Side-chain swaps in a nanobody against holo-[acyl-carrier-protein] synthase

The target is holo-[acyl-carrier-protein] synthase from Candidatus Calescamantes bacterium.

Target sequence: MMVKGVGIDIIRISRVEKVYSTHGERFLKRVFSDEEIRYILRSEAKFLERVASTFSAKEAVFKTIGMKRPIIFREIEIIRKPFPSVRIYGHTKDEALRKGIHQIFVSISHDGDLCITIAIAVG

Starting nanobody, numbered sequentially rather than by an antibody scheme: EVQLVESGGGLVQAGGSLRLSCVASGITIDDKLHAWYRQPPGNERDWVATIFFKNEYYADSVKGRFTVSRDNAKNTLYLQMNSLEPEDTATYYCWDFLNRIWGQGTLVTVSS

The predicted pose of the binder on its target:
């Protein structure tokens, strides 16, 4: 098993709040799967944090693959139960497999206004 | 002034039904993100159901028994609760995600 890529993403929850306030619910529909929405909605207090951390995790995963095409957010799904894990679909999955990536790990942390995700792709 | 007001709570026997209403003023419910939460006595507030465009999302504990809906003409969010169980006893709250506003809550008591 070899490391095929590493991605890190840092995002401010306040920036995500501004995007959500500007674009509303259509932003959430475009970015997140139904299962991700369920996770995000379980706590009103953590809503923006969960939007931000899930969004940042998708960015970190995308960076591990090194695609030249723009990210397709709904093709990268972040699953939180029982542990943070990654499912990849569609063209994003095809590209990951072509590059010898068979699994991607994520670790997600936040403190105050910052969310940080590291992703490690292995083959 | 943005305000959400819940109503329709009460005492009901297990197996019964209730319909809760949440009337909004100062904002439109429209196709925006709104949710029902509940707070059982002595416990934290739990998510119940969310309506988001044409999609409905439910907590596992209520799926198949509760239905969230809205009437845009009346600017009102609804929660239809069927097959009520004693564990459904709680104060039910309406939540607007964009404005981050709660209603005052309506108490539902389910007796055995």
């Amino acid at each position: 098993m070899m490391v095929k890529g590493v991605g890190i993403d840092i995002i401010r929850i306040s920036r995500v709040e501004k995007v959500y306030s500007t674009h509303g619910e259509r932003f959430l529909k475009r970015v997140f799967s139904d299962e991700e929405i369920r996770y995000i909605l379980r706590s009103e207090a953590k809503f923006l944090e969960r939007v931000a951390s899930t969004f940042s995790a998708k960015e970190a995963v995308f960076k591990t693959i090194g695609m030249k095409r723009p990210i397709i957010f709904r093709e990268i799904e972040i699953i939180r139960k029982p542990f943070p894990s990654v499912r990849i679909y569609g063209h994003t999955k095809d590209e990951a497999l072509r590059k010898g990536i068979h699994q991607i790990f994520v670790s997600i942390s936040h403190d105050g206004d910052l969310c940080i995700t590291i992703a490690i792709a292995v083959g | 002034e943005v305000q959400l007001v819940e109503s329709g709570g009460g005492l009901v026997q297990a197996g019964g039904s209730l319909r809760l209403s949440c009337v909004a003023s100062g904002i439109t419910i429209d196709d925006k993100l709104h949710a029902w939460y509940r707070q059982p006595p002595g416990n934290e507030r739990d998510w119940v159901a969310t309506i988001f465009f044409k999609n409905e999302y439910y907590a596992d504990s209520v799926k198949g028994r509760f239905t969230v809906s809205r009437d845009n003409a009346k600017n009102t969010l609804y929660l239809q609760m069927n097959s009520l169980e004693p564990e459904d006893t709680a104060t039910y709250y309406c939540w607007d995600f964009l404005n981050r506003i709660w209603g005052q809550g309506t108490l539902v008591t389910v007796s055995s």

All structures and binding effects here are computed, and none is measured.

If L98D is engineered into this binder, the target is predicted to find it a looser partner. The leucine, in CDR3, only grazes target Y20 and S21. The aspartate variant cannot be placed reliably, so the contacts do not explain the loss, and the starting design remains the running best.

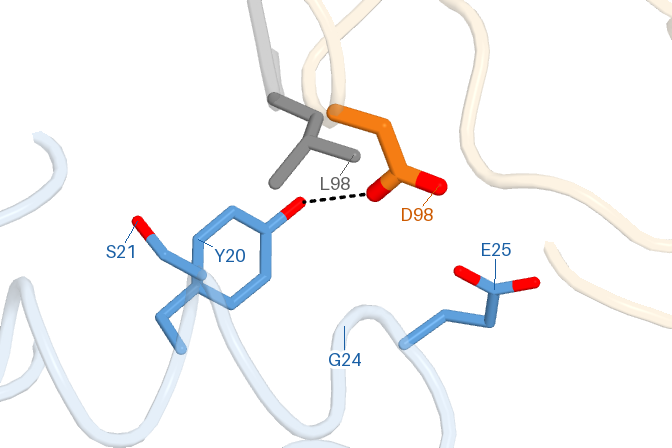
L98D beside target Y20, S21, G24 and E25, with the old side chain in gray, the new one in orange and the target in blue. Dashes in these pictures mark polar contacts in a single prediction; the discussion ignores those that don't recur across predictions.

Against the running best, K32D/T50K/Y57K computes as worse. Binder K32 in CDR1 rests on target E25. In CDR2, T50 touches target L41, while Y57 hydrogen bonds to target D34 and covers I37 and L41. The variant has no trustworthy pose. An acid beside a glutamate and two lysines over a greasy patch are plausible liabilities, but this step cannot separate them.

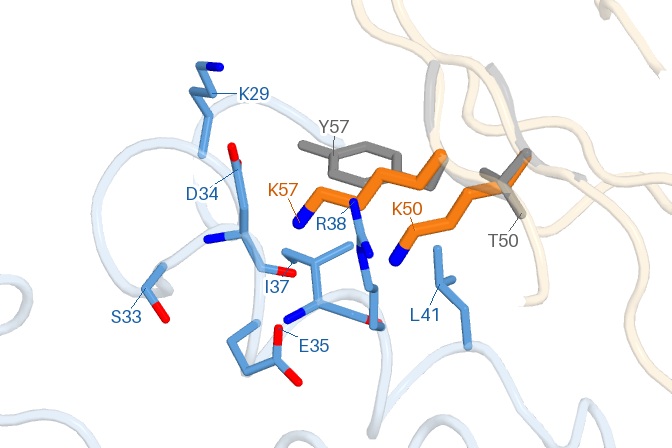
Y57K and T50K, overlaid on the earlier design's pose, near target D34, I37 and L41.

Following K32R/F53K/R100H, the binder is expected to hold the target less tightly. Beforehand, K32 touches target E25, F53 lies against target E25 and R26, and R100 forms a salt bridge with target E17. The new geometry is uncertain, though a mostly neutral histidine would be a poor substitute in that bridge.

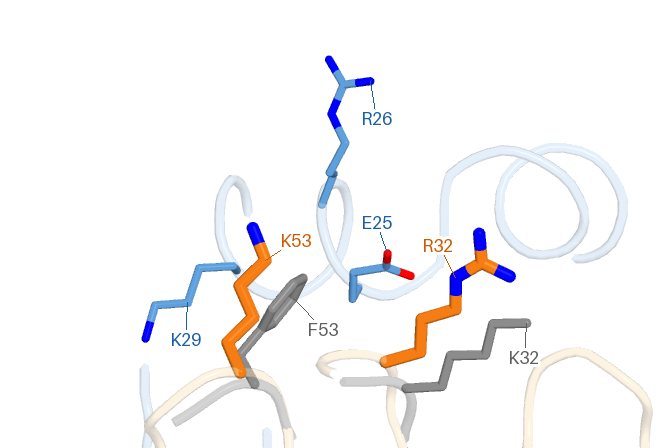
F53K and K32R near target E25, R26 and K29.

With F52M/F53P/F97Y, predicted affinity goes sharply up, and this becomes the running best. M52 keeps the contact with target E25 and trades L28 and K29 for L41, while P53 keeps target E25 and lets go of R26. Y97 still sits on target L41 and F47, and its hydroxyl adds a hydrogen bond to the L41 backbone.

Elsewhere, the backbones of binder K54 and N55 now hydrogen bond to target E25, and framework Y37 bonds to the backbone of target R42. Binder L33 loses its hold on target E25, and R100 loses its salt bridge. Proline may shape CDR2 so that its backbone faces the glutamate, but the swaps share the credit.

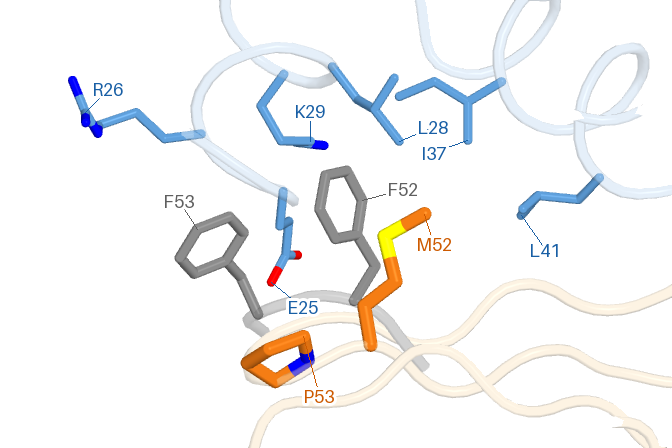
F52M and F53P among target E25, R26, L28, K29 and L41.

The T50F variant is modelled as a far weaker binder than the running best. Phenylalanine touches target L41 just as threonine does, but binder M52 and Y57 both lose that leucine. Replacing a small polar side chain with a ring seems to upset the packing around it.

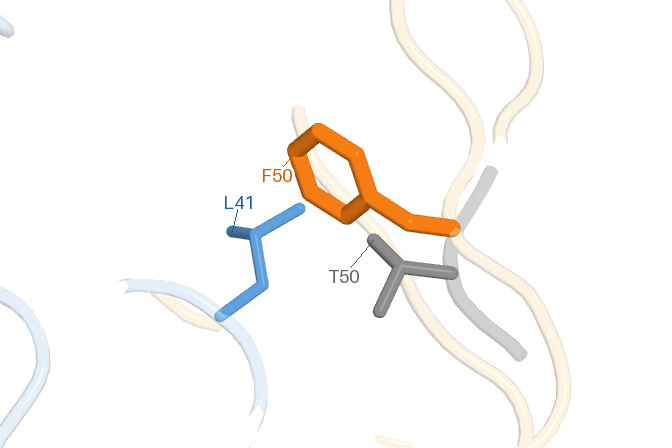
T50F next to target L41.

Put Y97F into the binder and the prediction is a looser partner. The ring stays on target L41 and F47, but the hydrogen bond to the L41 backbone goes with the hydroxyl. Binder Y37 also loses its bond to target R42, and N55 its packing against target E25. This lone reversal suggests that the tyrosine contributes to the earlier gain.

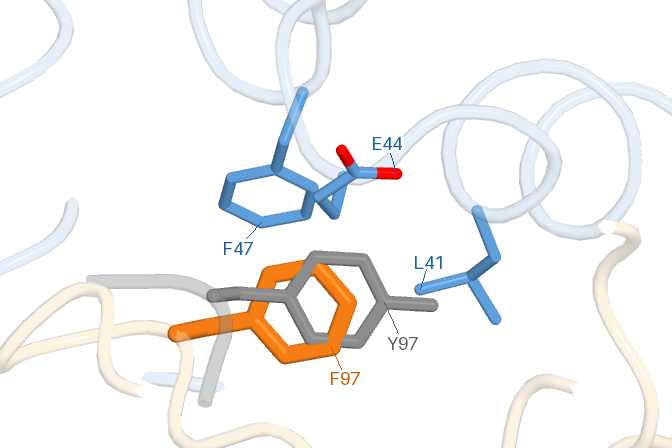
Y97F with target L41, E44 and F47.

Compared with the running best, Y57H computes as far worse. Tyrosine here hydrogen bonds to target K29 and D34 while lying across D34, I37 and L41. Histidine keeps only the I37 and L41 contacts, probably because it cannot put a polar group where the tyrosine hydroxyl reaches.

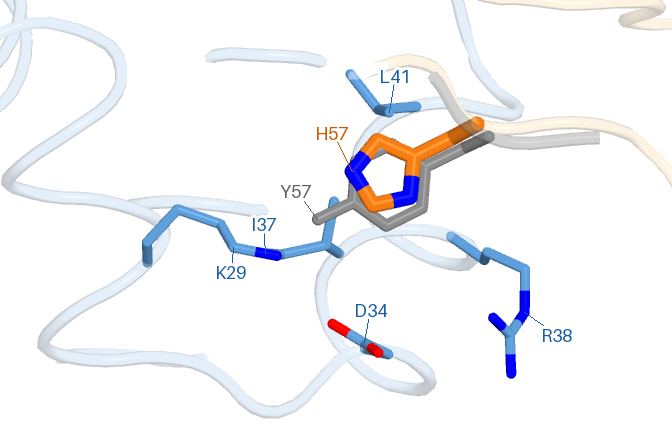
Y57H facing target K29, D34, I37, R38 and L41.

Following L98D, the current binder is predicted to bind more tightly, and the swap is carried forward. The leucine by now leans on target Y20 and F47, and aspartate replaces that with a hydrogen bond to Y20. Binder L33 also picks up target Y20, and R100 regains its bridge to target E17. In exchange, Y37 and Y97 lose their bonds to the backbones of target R42 and L41, and N55 packs less against target E25. The same swap is unfavorable in the starting design, so its value evidently depends on the surrounding loops.

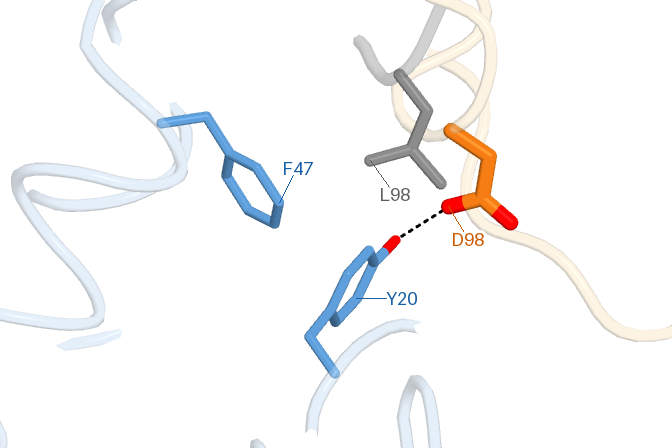
L98D beside target Y20 and F47.

For W95L, predicted affinity goes down. Both side chains touch target E44 from CDR3, and binder R100 switches its salt bridge from target E17 to E44. The broad indole probably covers the glutamate better than leucine can, although the shifted bridge may matter too.

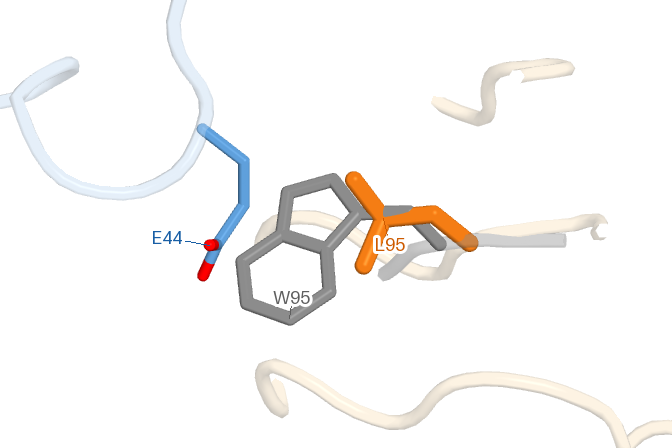
W95L against target E44.

The K54R/N55Q/Y57V variant is expected to be a much weaker binder than the running best. R54 preserves the backbone bond to target E25, but Q55 gives up its bonds to E25 for one to target K29. V57 touches only target R38 and L41, with no bonds to K29 or D34. Binder M52 loses target L41, while Y97 regains its bond there. The stripped CDR2 hydrogen bonds are a likely cause, with no single swap isolated.

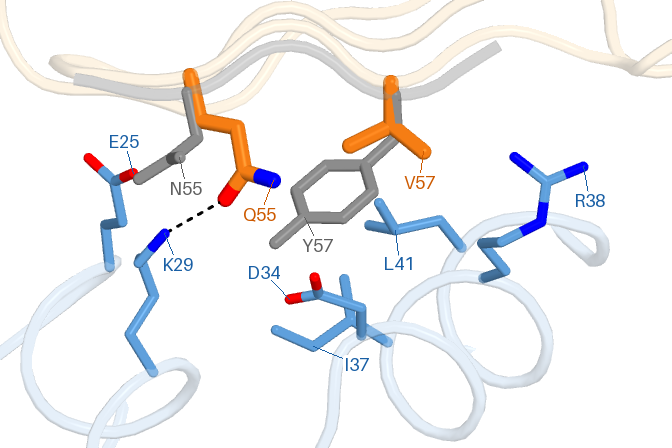
Y57V and N55Q near target E25, K29, D34, R38 and L41.

If L33I/N55S/Y97F is built in, the target is predicted to find an essentially unchanged partner, so the running best stands. I33 keeps target Y20 but drops E25, S55 reproduces asparagine's bonds to target E25, and F97 stays on target L41 and F47. Binder M52 gains target L28, and D98 loses its bond to target Y20. The Y97 hydroxyl has no target hydrogen bond in this running best, which may be why removing it now seems tolerable, though the swaps could also offset one another.

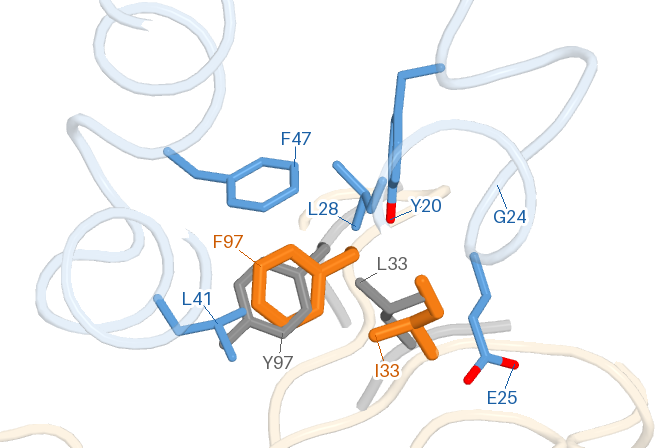
L33I and Y97F with target Y20, E25, L41 and F47.

Set against the running best, Y57W is predicted to be far worse. Tryptophan still covers target D34, I37 and L41, but loses R38 and the hydrogen bonds to K29 and D34. Binder D98 also loses its bond to target Y20. A larger ring apparently cannot make up for a well-placed hydroxyl.

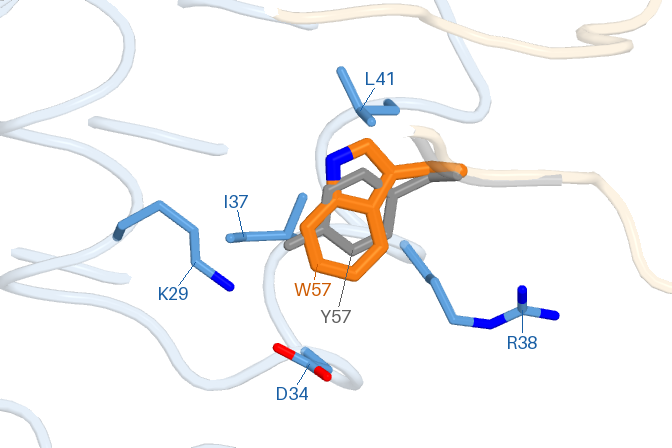
Y57W facing target K29, D34, I37, R38 and L41.

Following M52L/N55S/R100K, binding is expected to tighten, and all three swaps join the running best. L52 keeps target E25 but leaves L41, S55 retains the bonds to target E25, and K100 has no lasting contact in place of the bridge to target E17. Binder Y97 moves from target L41 to Y20, while L33 and D98 lose their contacts with that tyrosine. These are mostly losses, so the contacts do not explain the improvement.

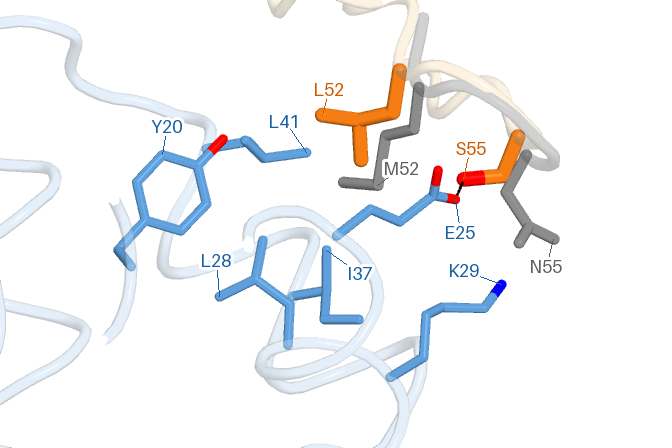
M52L and N55S near target E25, L28, K29 and L41.

With T50V, computed affinity drops steeply. Valine still touches target L41, and the only contact lost is binder Y57 packing against target D34. Since valine is nearly threonine's size, bulk alone cannot explain this position. Both it and phenylalanine lack the hydroxyl, which may help keep Y57 seated.

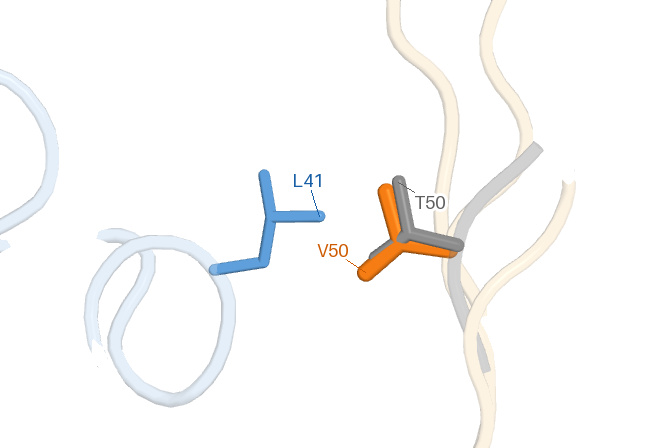
T50V next to target L41.

The L33G/L52G/Y57H variant is predicted to bind far more weakly than the running best, and it has no dependable pose. The glycines remove side chains that touch target F47 and E25, respectively, and may loosen the loops. Y57H is already costly alone in an earlier design, so their share is unknown.

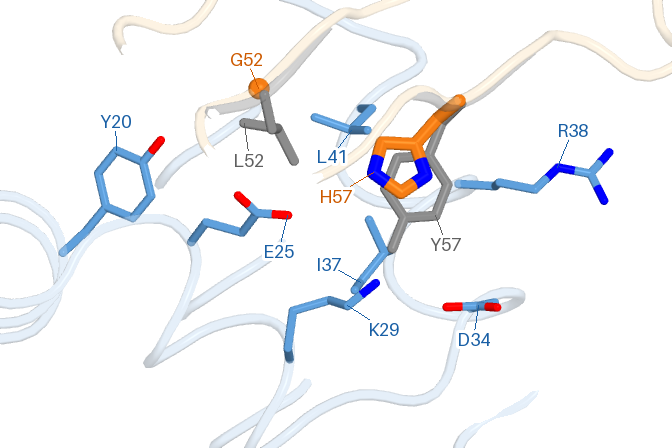
Y57H and L52G, overlaid on the earlier design's pose, near target E25, K29, D34 and L41.

Engineer in K54Q and the modelled grip is about the same, so the swap is not kept. Glutamine preserves the backbone hydrogen bond to target E25 and adds packing against it. A position that works through its backbone can plausibly tolerate a different side chain.

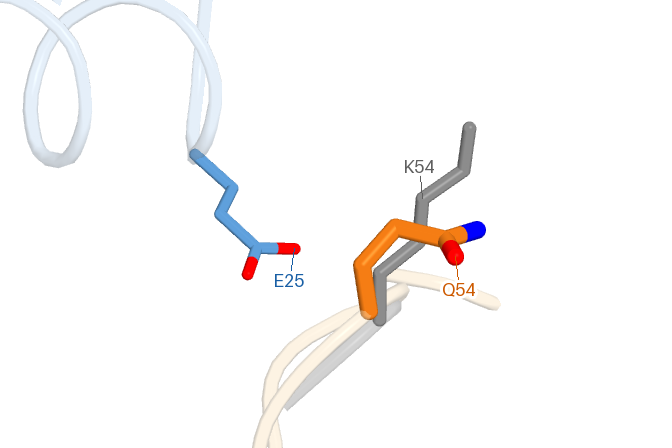
K54Q beside target E25.

Relative to the running best, L33W/K54H/Y57L computes as far worse. The original residues touch target F47, bond to target E25 and span the target's K29 to L41 patch, respectively. The variant cannot be positioned with confidence. Losing the tyrosine fits the other results at 57, but tryptophan or histidine may add to the damage.

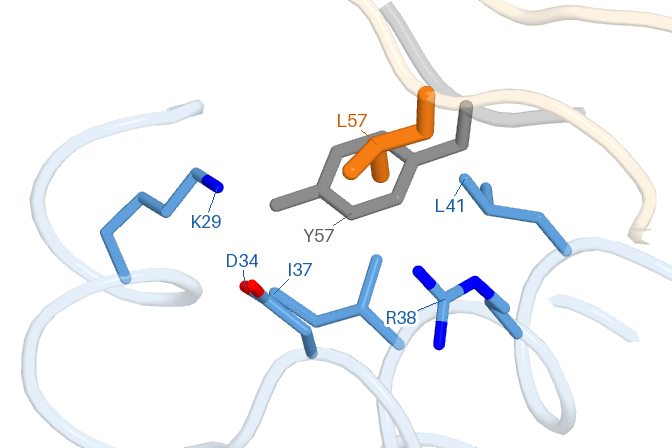
Y57L facing target K29, D34, I37, R38 and L41.

The best design overall carries F52L/F53P/N55S/F97Y/L98D/R100K. It has a confidently modelled interface and is predicted to bind far better than the start.

Final sequence: EVQLVESGGGLVQAGGSLRLSCVASGITIDDKLHAWYRQPPGNERDWVATILPKSEYYADSVKGRFTVSRDNAKNTLYLQMNSLEPEDTATYYCWDYDNKIWGQGTLVTVSS

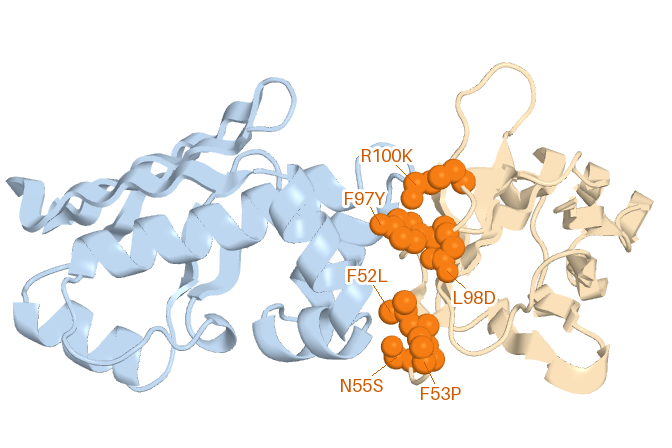
The whole final complex, with the target in pale blue, the binder in pale orange and side chains that differ from the start as orange spheres.

The predictions favor a binder anchored by CDR2. Position 57 wants tyrosine, with its ring along target I37, R38 and L41 and its hydroxyl reaching K29 and D34. Position 50 wants small, polar threonine against target L41. Target E25 is best met by leucine at 52, proline at 53, the backbone of 54 and 55, and a short polar side chain at 55, although these preferences come from combined swaps.

Around that core, the models favor tryptophan at 95 on target E44 and an aromatic at 97, preferably tyrosine, on target F47. Framework Y37, W47 and W102 line the target's R38 to E44 stretch but are untested. Aspartate at 98 helps only after the swaps at 52, 53 and 97, and the salt bridge from 100 appears dispensable. The swaps to avoid are those that replace Y57, put a hydrophobic residue at 50 or shrink W95.